Side-chain recognition of a DUF1854 domain by a helical minibinder

The site on this DUF1854 domain-containing protein from Verrucomicrobiota mixes aromatic loops with strands bearing both acidic and basic side chains. A binder must cover the nonpolar patches while accommodating the charges and backbone groups among them. Here an 87-residue minibinder is varied, and each mutant is compared with the current lead, initially the starting design. All structures and effects are computed, with predicted complexes judged at their interface, and none is measured.

Target sequence: MDQTISLYRDAWGQLMMEQEGKHSHVFLKPCFPWSEPERHLSLRDKEGVELAVVENLNDLDEESREAANAELKQARFCFEITGIESVERDFELRVWKVRTSEGPRRFLTHLDTWPLKLPGGVLILRDLAGDLYRVSDPDKLDKKSGKLFWAFRD

Starting binder: MSEVQRMLNNLSIMYSMMRAADKDPEIARRIVEGEIAPRILDNLEYFERKYDRLEERYRDDPEMLEKIREAREKARAIREAVERLRR

Predicted complex (target, then binder):
Amino acid sequence: MDQTISLYRDAWGQLMMEQEGKHSHVFLKPCFPWSEPERHLSLRDKEGVELAVVENLNDLDEESREAANAELKQARFCFEITGIESVERDFELRVWKVRTSEGPRRFLTHLDTWPLKLPGGVLILRDLAGDLYRVSDPDKLDKKSGKLFWAFRD
Amino acid sequence: MSEVQRMLNNLSIMYSMMRAADKDPEIARRIVEGEIAPRILDNLEYFERKYDRLEERYRDDPEMLEKIREAREKARAIREAVERLRR
Repeated sequence: MDQTISLYRDAWGQLMMEQEGKHSHVFLKPCFPWSEPERHLSLRDKEGVELAVVENLNDLDEESREAANAELKQARFCFEITGIESVERDFELRVWKVRTSEGPRRFLTHLDTWPLKLPGGVLILRDLAGDLYRVSDPDKLDKKSGKLFWAFRD
Repeated sequence: MSEVQRMLNNLSIMYSMMRAADKDPEIARRIVEGEIAPRILDNLEYFERKYDRLEERYRDDPEMLEKIREAREKARAIREAVERLRR
């Protein structure tokens, strides 16, 4: 029973699912938003009834994956880190206290969260709420911030 | 990994967030004023819809039934903590 799911956006921007010729307006939500925010994605109708689960975005064809990714991106904020005051462990989580271009900010990550490295040496962290924290130039962080940031590398 | 264990892992992180909020008022405020509290409550309701089916599925598996009971207890504690923070 390997069902093929097709996802697309209609003319109004709504996420639609096609399965066996039926077209439904759906909402995409992770089943486990805190531990596995990008896998086991629940597709639900407007009543909250789960119609399907996408185990991994890579299981979808390219067009469906693009539609799903667009839906997931809508709630993201991105903050530029300009300095790091502290990074401390608190139980299962890491507490980050940083300075951003928009002011001081505190956020939580998993203990095993690693910075994503982008071209040009840019680093990205995702917090538990799904917000992004960017270090555009790690080499320009002050010495204390650099030490704190790099202590969580490999 | 079973669905029940994935539920427990996810609940453990929510529980840790509540403990962090108890220790740091700024974290508590961020949970309440942002998207975190609504997402926690939505996810707890989603889990609530699964417990009866999971208990029936694992009716002959005492270890799994204990994990489901643990999930229900942790979910209730988390919901109560979120509701206290929002008042």

Residues belong to the binder unless marked as the target's.

1. E3H/S12D/K23H likely makes a much looser binder than the starting design. In helix 1, E3 only grazes target F32, but S12 hydrogen-bonds to target E92 and K23 forms a salt bridge with target D90. The mutant has no reliable pose. Placing a carboxylate near one acid and withdrawing a cation from another could both contribute.

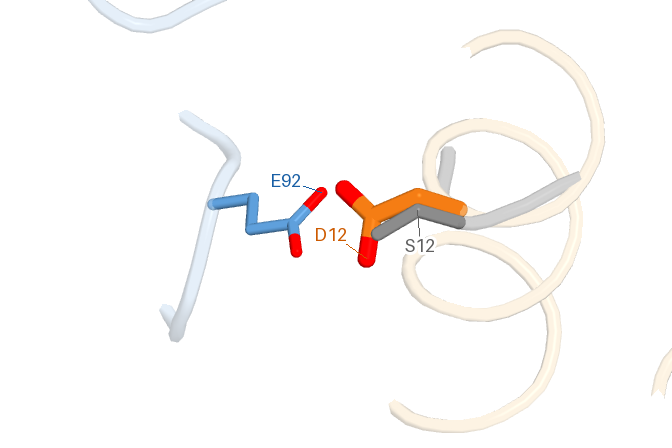
S12D overlaid on the earlier pose near target E92, with the old side chain gray, the new one orange and target residues blue. In every panel, a dashed line is a polar contact in that particular model; the description keeps to bonds found in a majority of the models.

2. E26K/R30N/R49A is predicted to reduce affinity greatly. In helix 2, E26 lies against target R106 and R30 pairs with target D127 and D131, while R49 in helix 3 hydrogen-bonds to the backbone of target G48. No dependable complex emerges. Lysine beside an arginine is a plausible liability, though the substitutions cannot be separated.

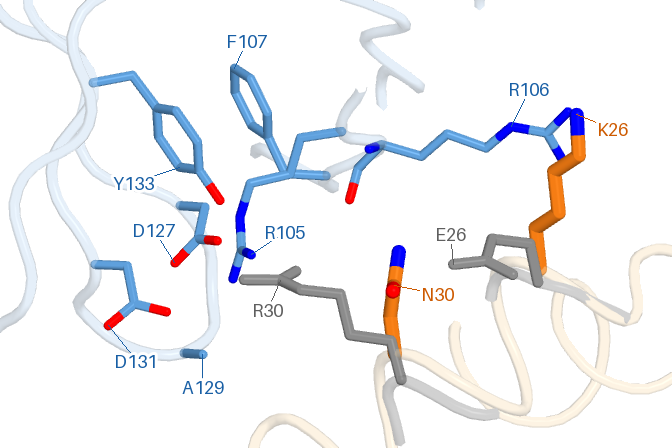
R30N and E26K overlaid on the earlier pose near target R105, R106, D127 and D131.

3. With S16N/K23V/F47L, predicted recognition deteriorates sharply. In the lead, S16 touches target L93, K23 pairs with target D90, and F47 in helix 3 rests on target F32. Valine cannot form the salt bridge and leucine has no aromatic face, but the mutant's placement is too uncertain to show which change matters.

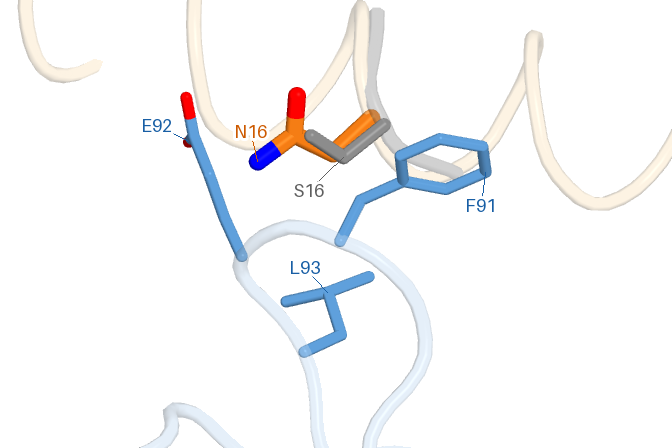
S16N overlaid on the earlier pose near target F91, E92 and L93.

4. The R30Q mutant gains predicted affinity. R30 makes salt bridges with target D127 and D131 but also sits near the like charge of target R105. Neutral glutamine gives up those bridges and hydrogen-bonds to the backbone of target R106. Relief of repulsion and the new bond apparently outweigh the losses, which include the salt bridge from K50 to target E50. This mutant becomes the current lead.

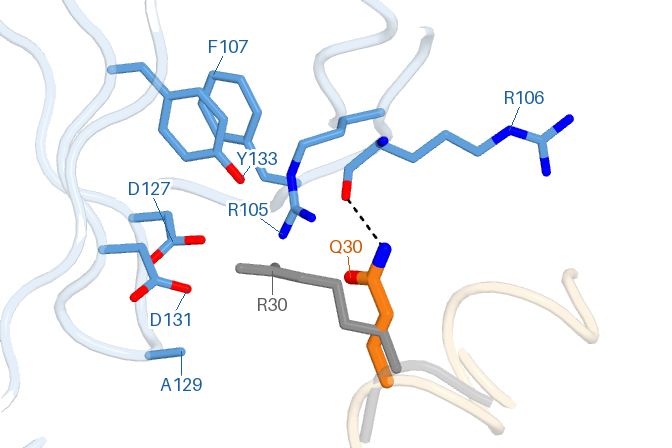
R30Q near target R105, R106, D127 and D131.

5. E26R signals a large loss of predicted affinity. In the current lead, E26 both lies against target R106 and forms a salt bridge with it, whereas arginine finds no stable partner. The binder shifts, loosening the packing of R6 on target H40 and of N10 on target W34. Turning attraction into repulsion is the likely cause.

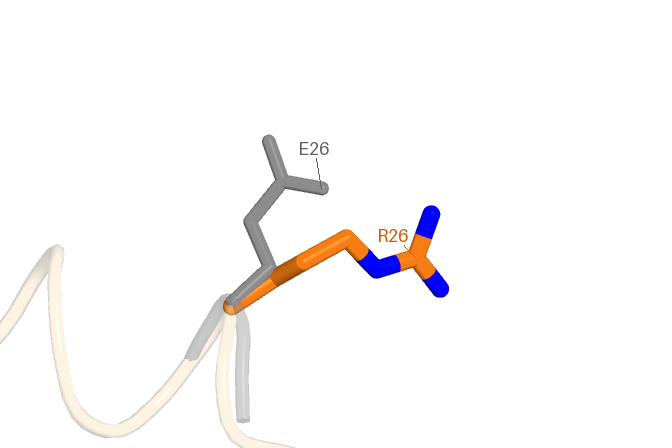
E26R with the old binder overlaid on the new pose, and no target residue near enough to draw.

6. N10H/S12N/R39Y likely makes the binder much looser. Histidine at 10 adds contact with target P33 and still bonds to target S35, but drops the hydrogen bond to the backbone of target W34. Asparagine at 12 lets go of target E92. Tyrosine at 39, in helix 3, covers target P33 and W34 without arginine's bond to the backbone of target A129. The added ring contacts seem a poor exchange for these polar ones.

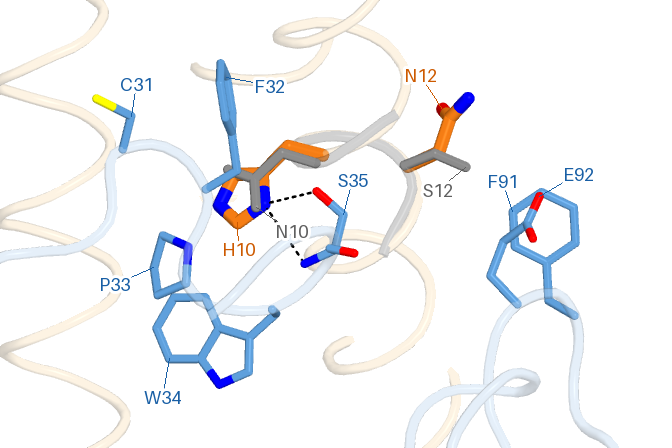
N10H and S12N near target F32, P33, W34, S35 and E92.

7. I36L/R39K/K50R, all in helix 3, is predicted to enhance affinity greatly. I36 touches only target A129, whereas leucine, branching farther from the backbone, also reaches target W34 and L128. K39 retains arginine's packing on target W34 and its bond to the target A129 backbone, and position 50 remains marginal. Elsewhere, new contacts include A20 on target L108, while N10 stops packing on target W34. Fuller nonpolar packing at 36 is an attractive explanation, though it is not isolated. All three substitutions pass into the current lead.

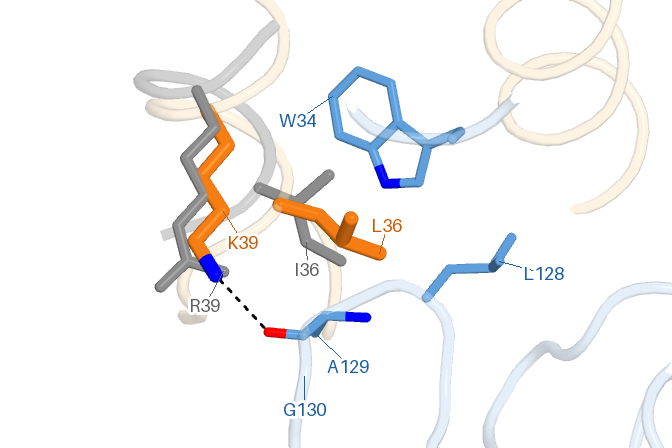
R39K and I36L near target W34, L128 and A129.

8. With R6K, recognition is expected to continue essentially unaltered. Lysine at this helix 1 position still lies against target F32, E36 and H40 and hydrogen-bonds to the histidine. It loses the salt bridge with target E36 but also avoids the like charge of target R39, and these effects may cancel. The lead retains R6.

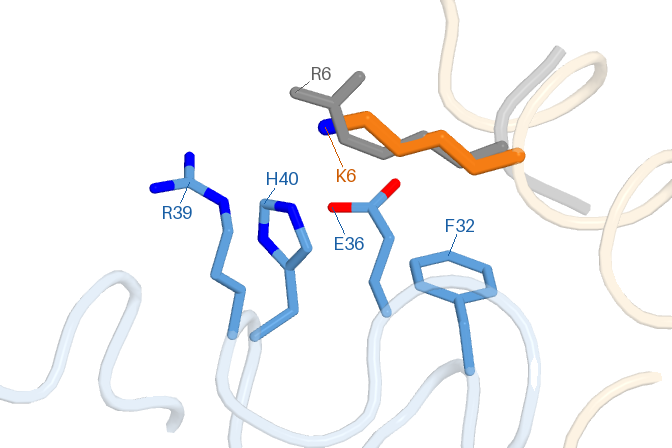
R6K near target F32, E36, R39 and H40.

9. The K39F mutant loses much of its predicted affinity. Phenylalanine covers target P33 and W34 but cannot donate lysine's hydrogen bond to the target A129 backbone, and the salt bridge from E35 to target R76 also disappears. Together with the earlier tyrosine, this suggests that the position needs a flexible donor more than a ring.

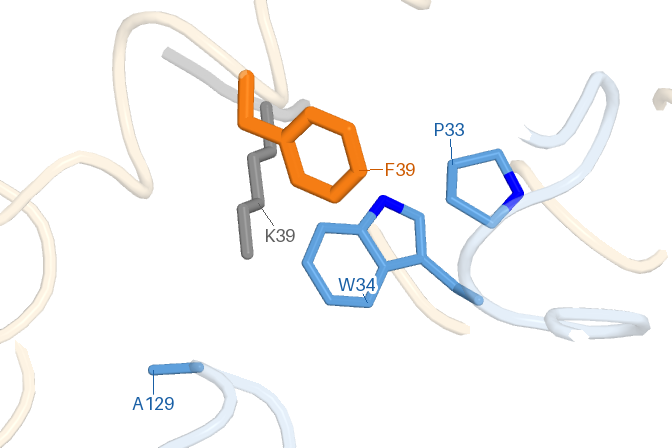
K39F near target P33, W34 and A129.

10. R19F points to a loss of predicted affinity. Both side chains rest on target F91 from helix 1, so the contacts do not explain the result. Arginine may offer a cation–π attraction or suit the nearby target acids, but this is conjecture.

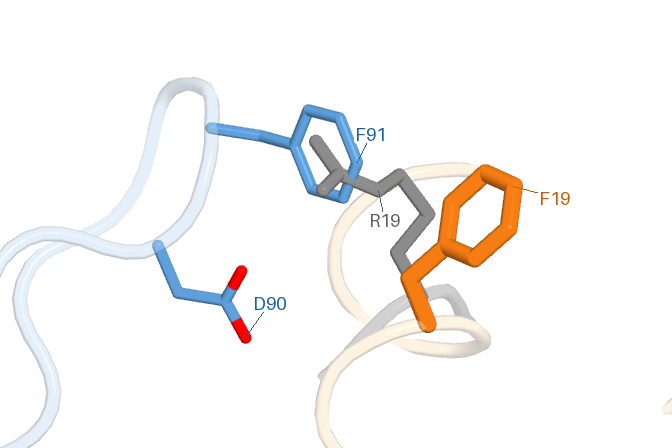
R19F near target D90 and F91.

11. S16N/K23Q/L36I likely gives a much looser binder. Asparagine at 16 touches target F91 and L93 but loses serine's hydrogen bond to target E92. Glutamine at 23 forfeits the salt bridge with target D90, and isoleucine at 36 withdraws from target W34 and L128. The reversion fits a preference for leucine, although the polar losses could matter as much.

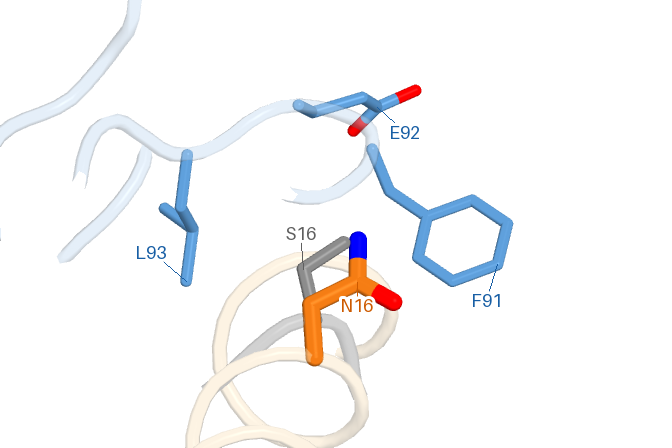
S16N near target F91, E92 and L93.

12. I13Y/M14F/I27D is predicted to reduce affinity severely. In the lead, I13 and M14 in helix 1 meet target W34, I13 also contacts target S35 and H110, and I27 in helix 2 covers target R106 and L108. The new rings keep target W34, but the binder moves: Y13 reaches target V122, F14 target F77, and D27 target L116. S12 loses its bond to target E92. Extra bulk and a charge at a nonpolar contact may together dislodge the helices.

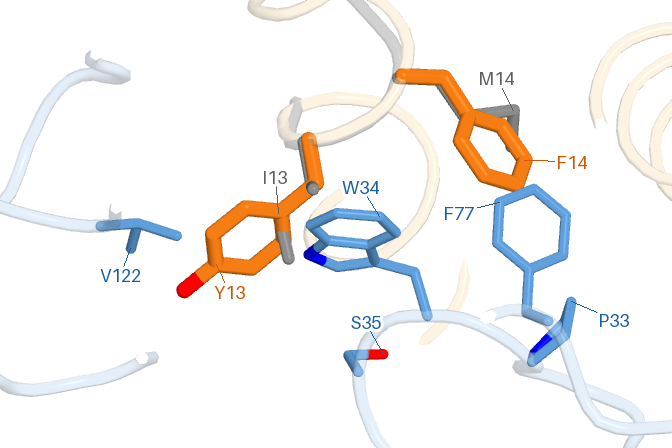
I13Y and M14F near target W34, S35, F77 and V122, with the old binder overlaid on the new pose.

13. With F47M, modelled recognition stays about the same. Methionine lies against target F32 as phenylalanine does, suggesting that this contact needs nonpolar surface but no aromatic ring. The lead retains F47.

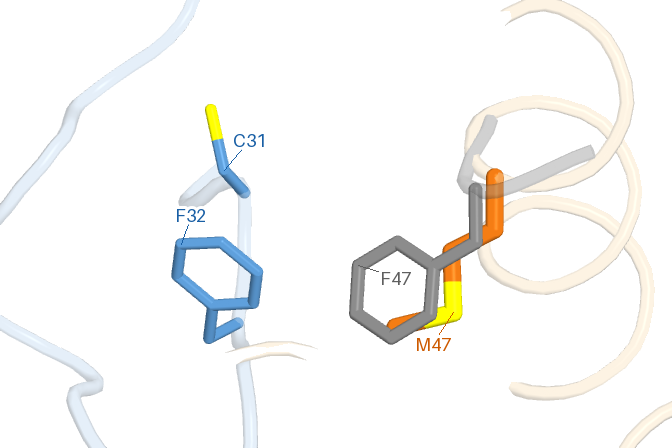
F47M near target C31 and F32.

14. The R6W/E35D/K39E mutant suffers a large drop in predicted affinity. Tryptophan spreads over target F32, E36, R39 and H40 without arginine's salt bridge or hydrogen bond. In helix 3, D35 preserves the pairing with target R76, but E39 cannot donate to the target A129 backbone. M7 also leaves target F32, and L36 leaves target L128. The lost polar bonds at 6 and 39 are the likelier causes.

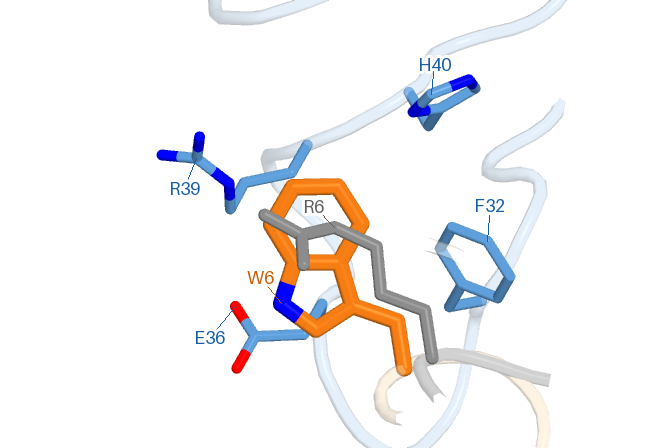
R6W near target F32, E36, R39 and H40.

15. R6H registers as a loss of predicted affinity. The shorter histidine still touches target F32 and E36, but loses the salt bridge and all contact with target H40. Since lysine does without that bridge, reaching and bonding to target H40 seems the more important role. A new bond from N10 to target S35 does not appear to compensate.

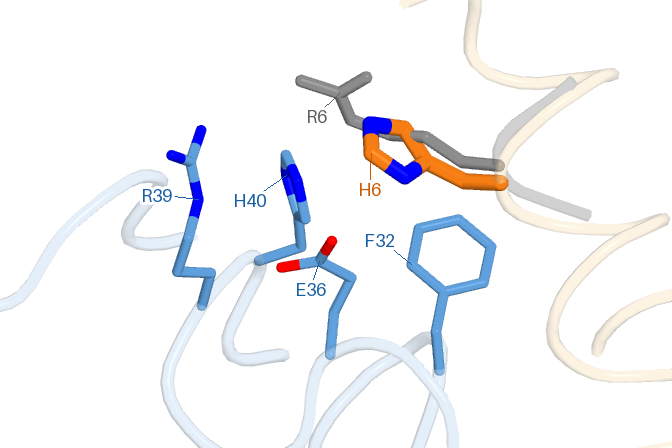
R6H near target F32, E36, R39 and H40.

16. N10R likely makes the binder far looser. From helix 1, N10 touches target F32 and hydrogen-bonds to the backbone of target W34 and S35. With arginine, the binder cannot be placed with confidence. A compact amide probably fits this loop in a way that a long cation cannot.

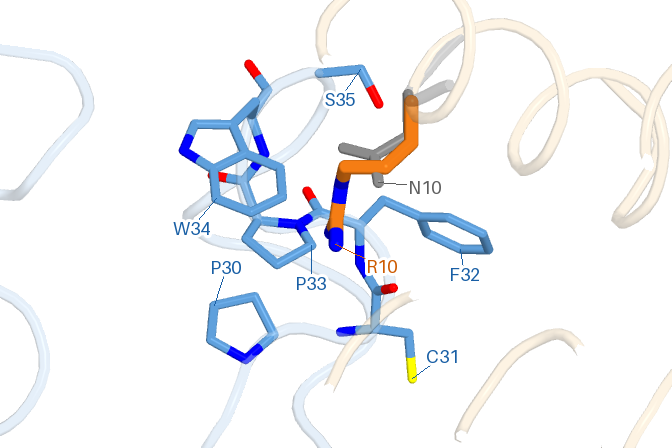
N10R overlaid on the earlier pose near target F32, P33, W34 and S35.

17. N9R/N10R/E35N is predicted to reduce affinity greatly. N9 only brushes target S35, N10 holds the loop backbone, and E35 pairs with target R76. Again no trustworthy pose results. N10R alone has that effect, so little can be inferred about the other two substitutions.

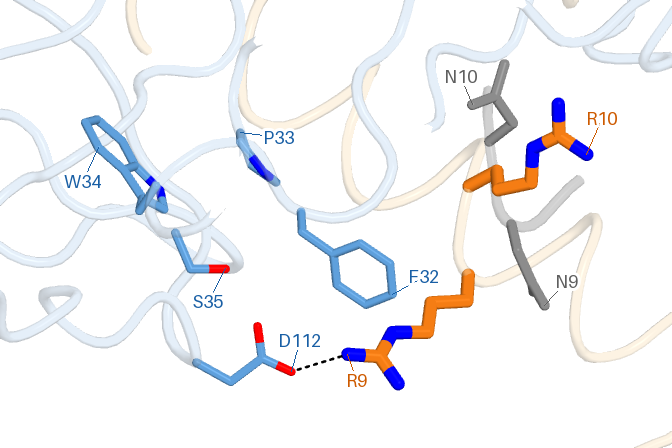
N10R and N9R near target F32, W34, S35 and D112.

The best design overall is mutant 7, which carries R30Q/I36L/R39K/K50R. Its modelled interface is confident, and it is predicted to bind far better than the starting design.

Final binder: MSEVQRMLNNLSIMYSMMRAADKDPEIARQIVEGELAPKILDNLEYFERRYDRLEERYRDDPEMLEKIREAREKARAIREAVERLRR

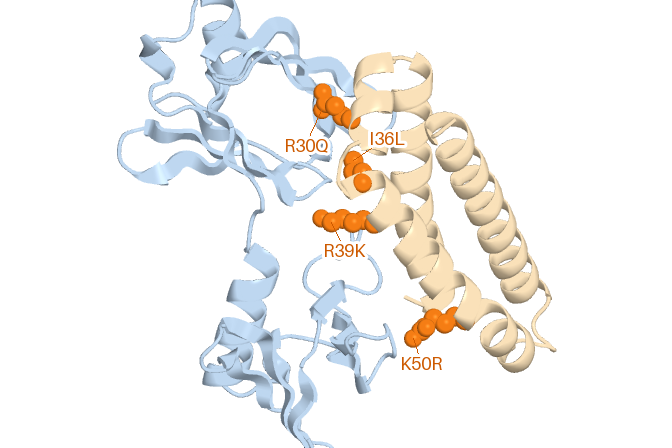
The final complex, with the target pale blue, the binder pale orange and side chains that differ from the start as orange spheres.

The predictions favor a binder that surrounds target W34 with flexible or branched nonpolar side chains, here I13, M14, M17, L36 and I40, with I27 covering target L108. Target F32 accepts either phenylalanine or methionine at 47. Around this core, they favor a compact amide at 10 and a long cationic donor at 39 to bond to the target backbone, and arginine or lysine at 6 to reach target H40. Near target R105 and R106, an acid suits position 26 and neutral glutamine suits 30, while arginine is preferred at 19 beside target F91. Serines at 12 and 16 for target E92 and lysine at 23 for target D90 appear worth keeping, although the evidence for them, as for the core, comes from combined substitutions or modelled contacts alone. The changes to avoid are positive charge at 26, arginine at 10, and rings that add packing at the cost of a hydrogen bond.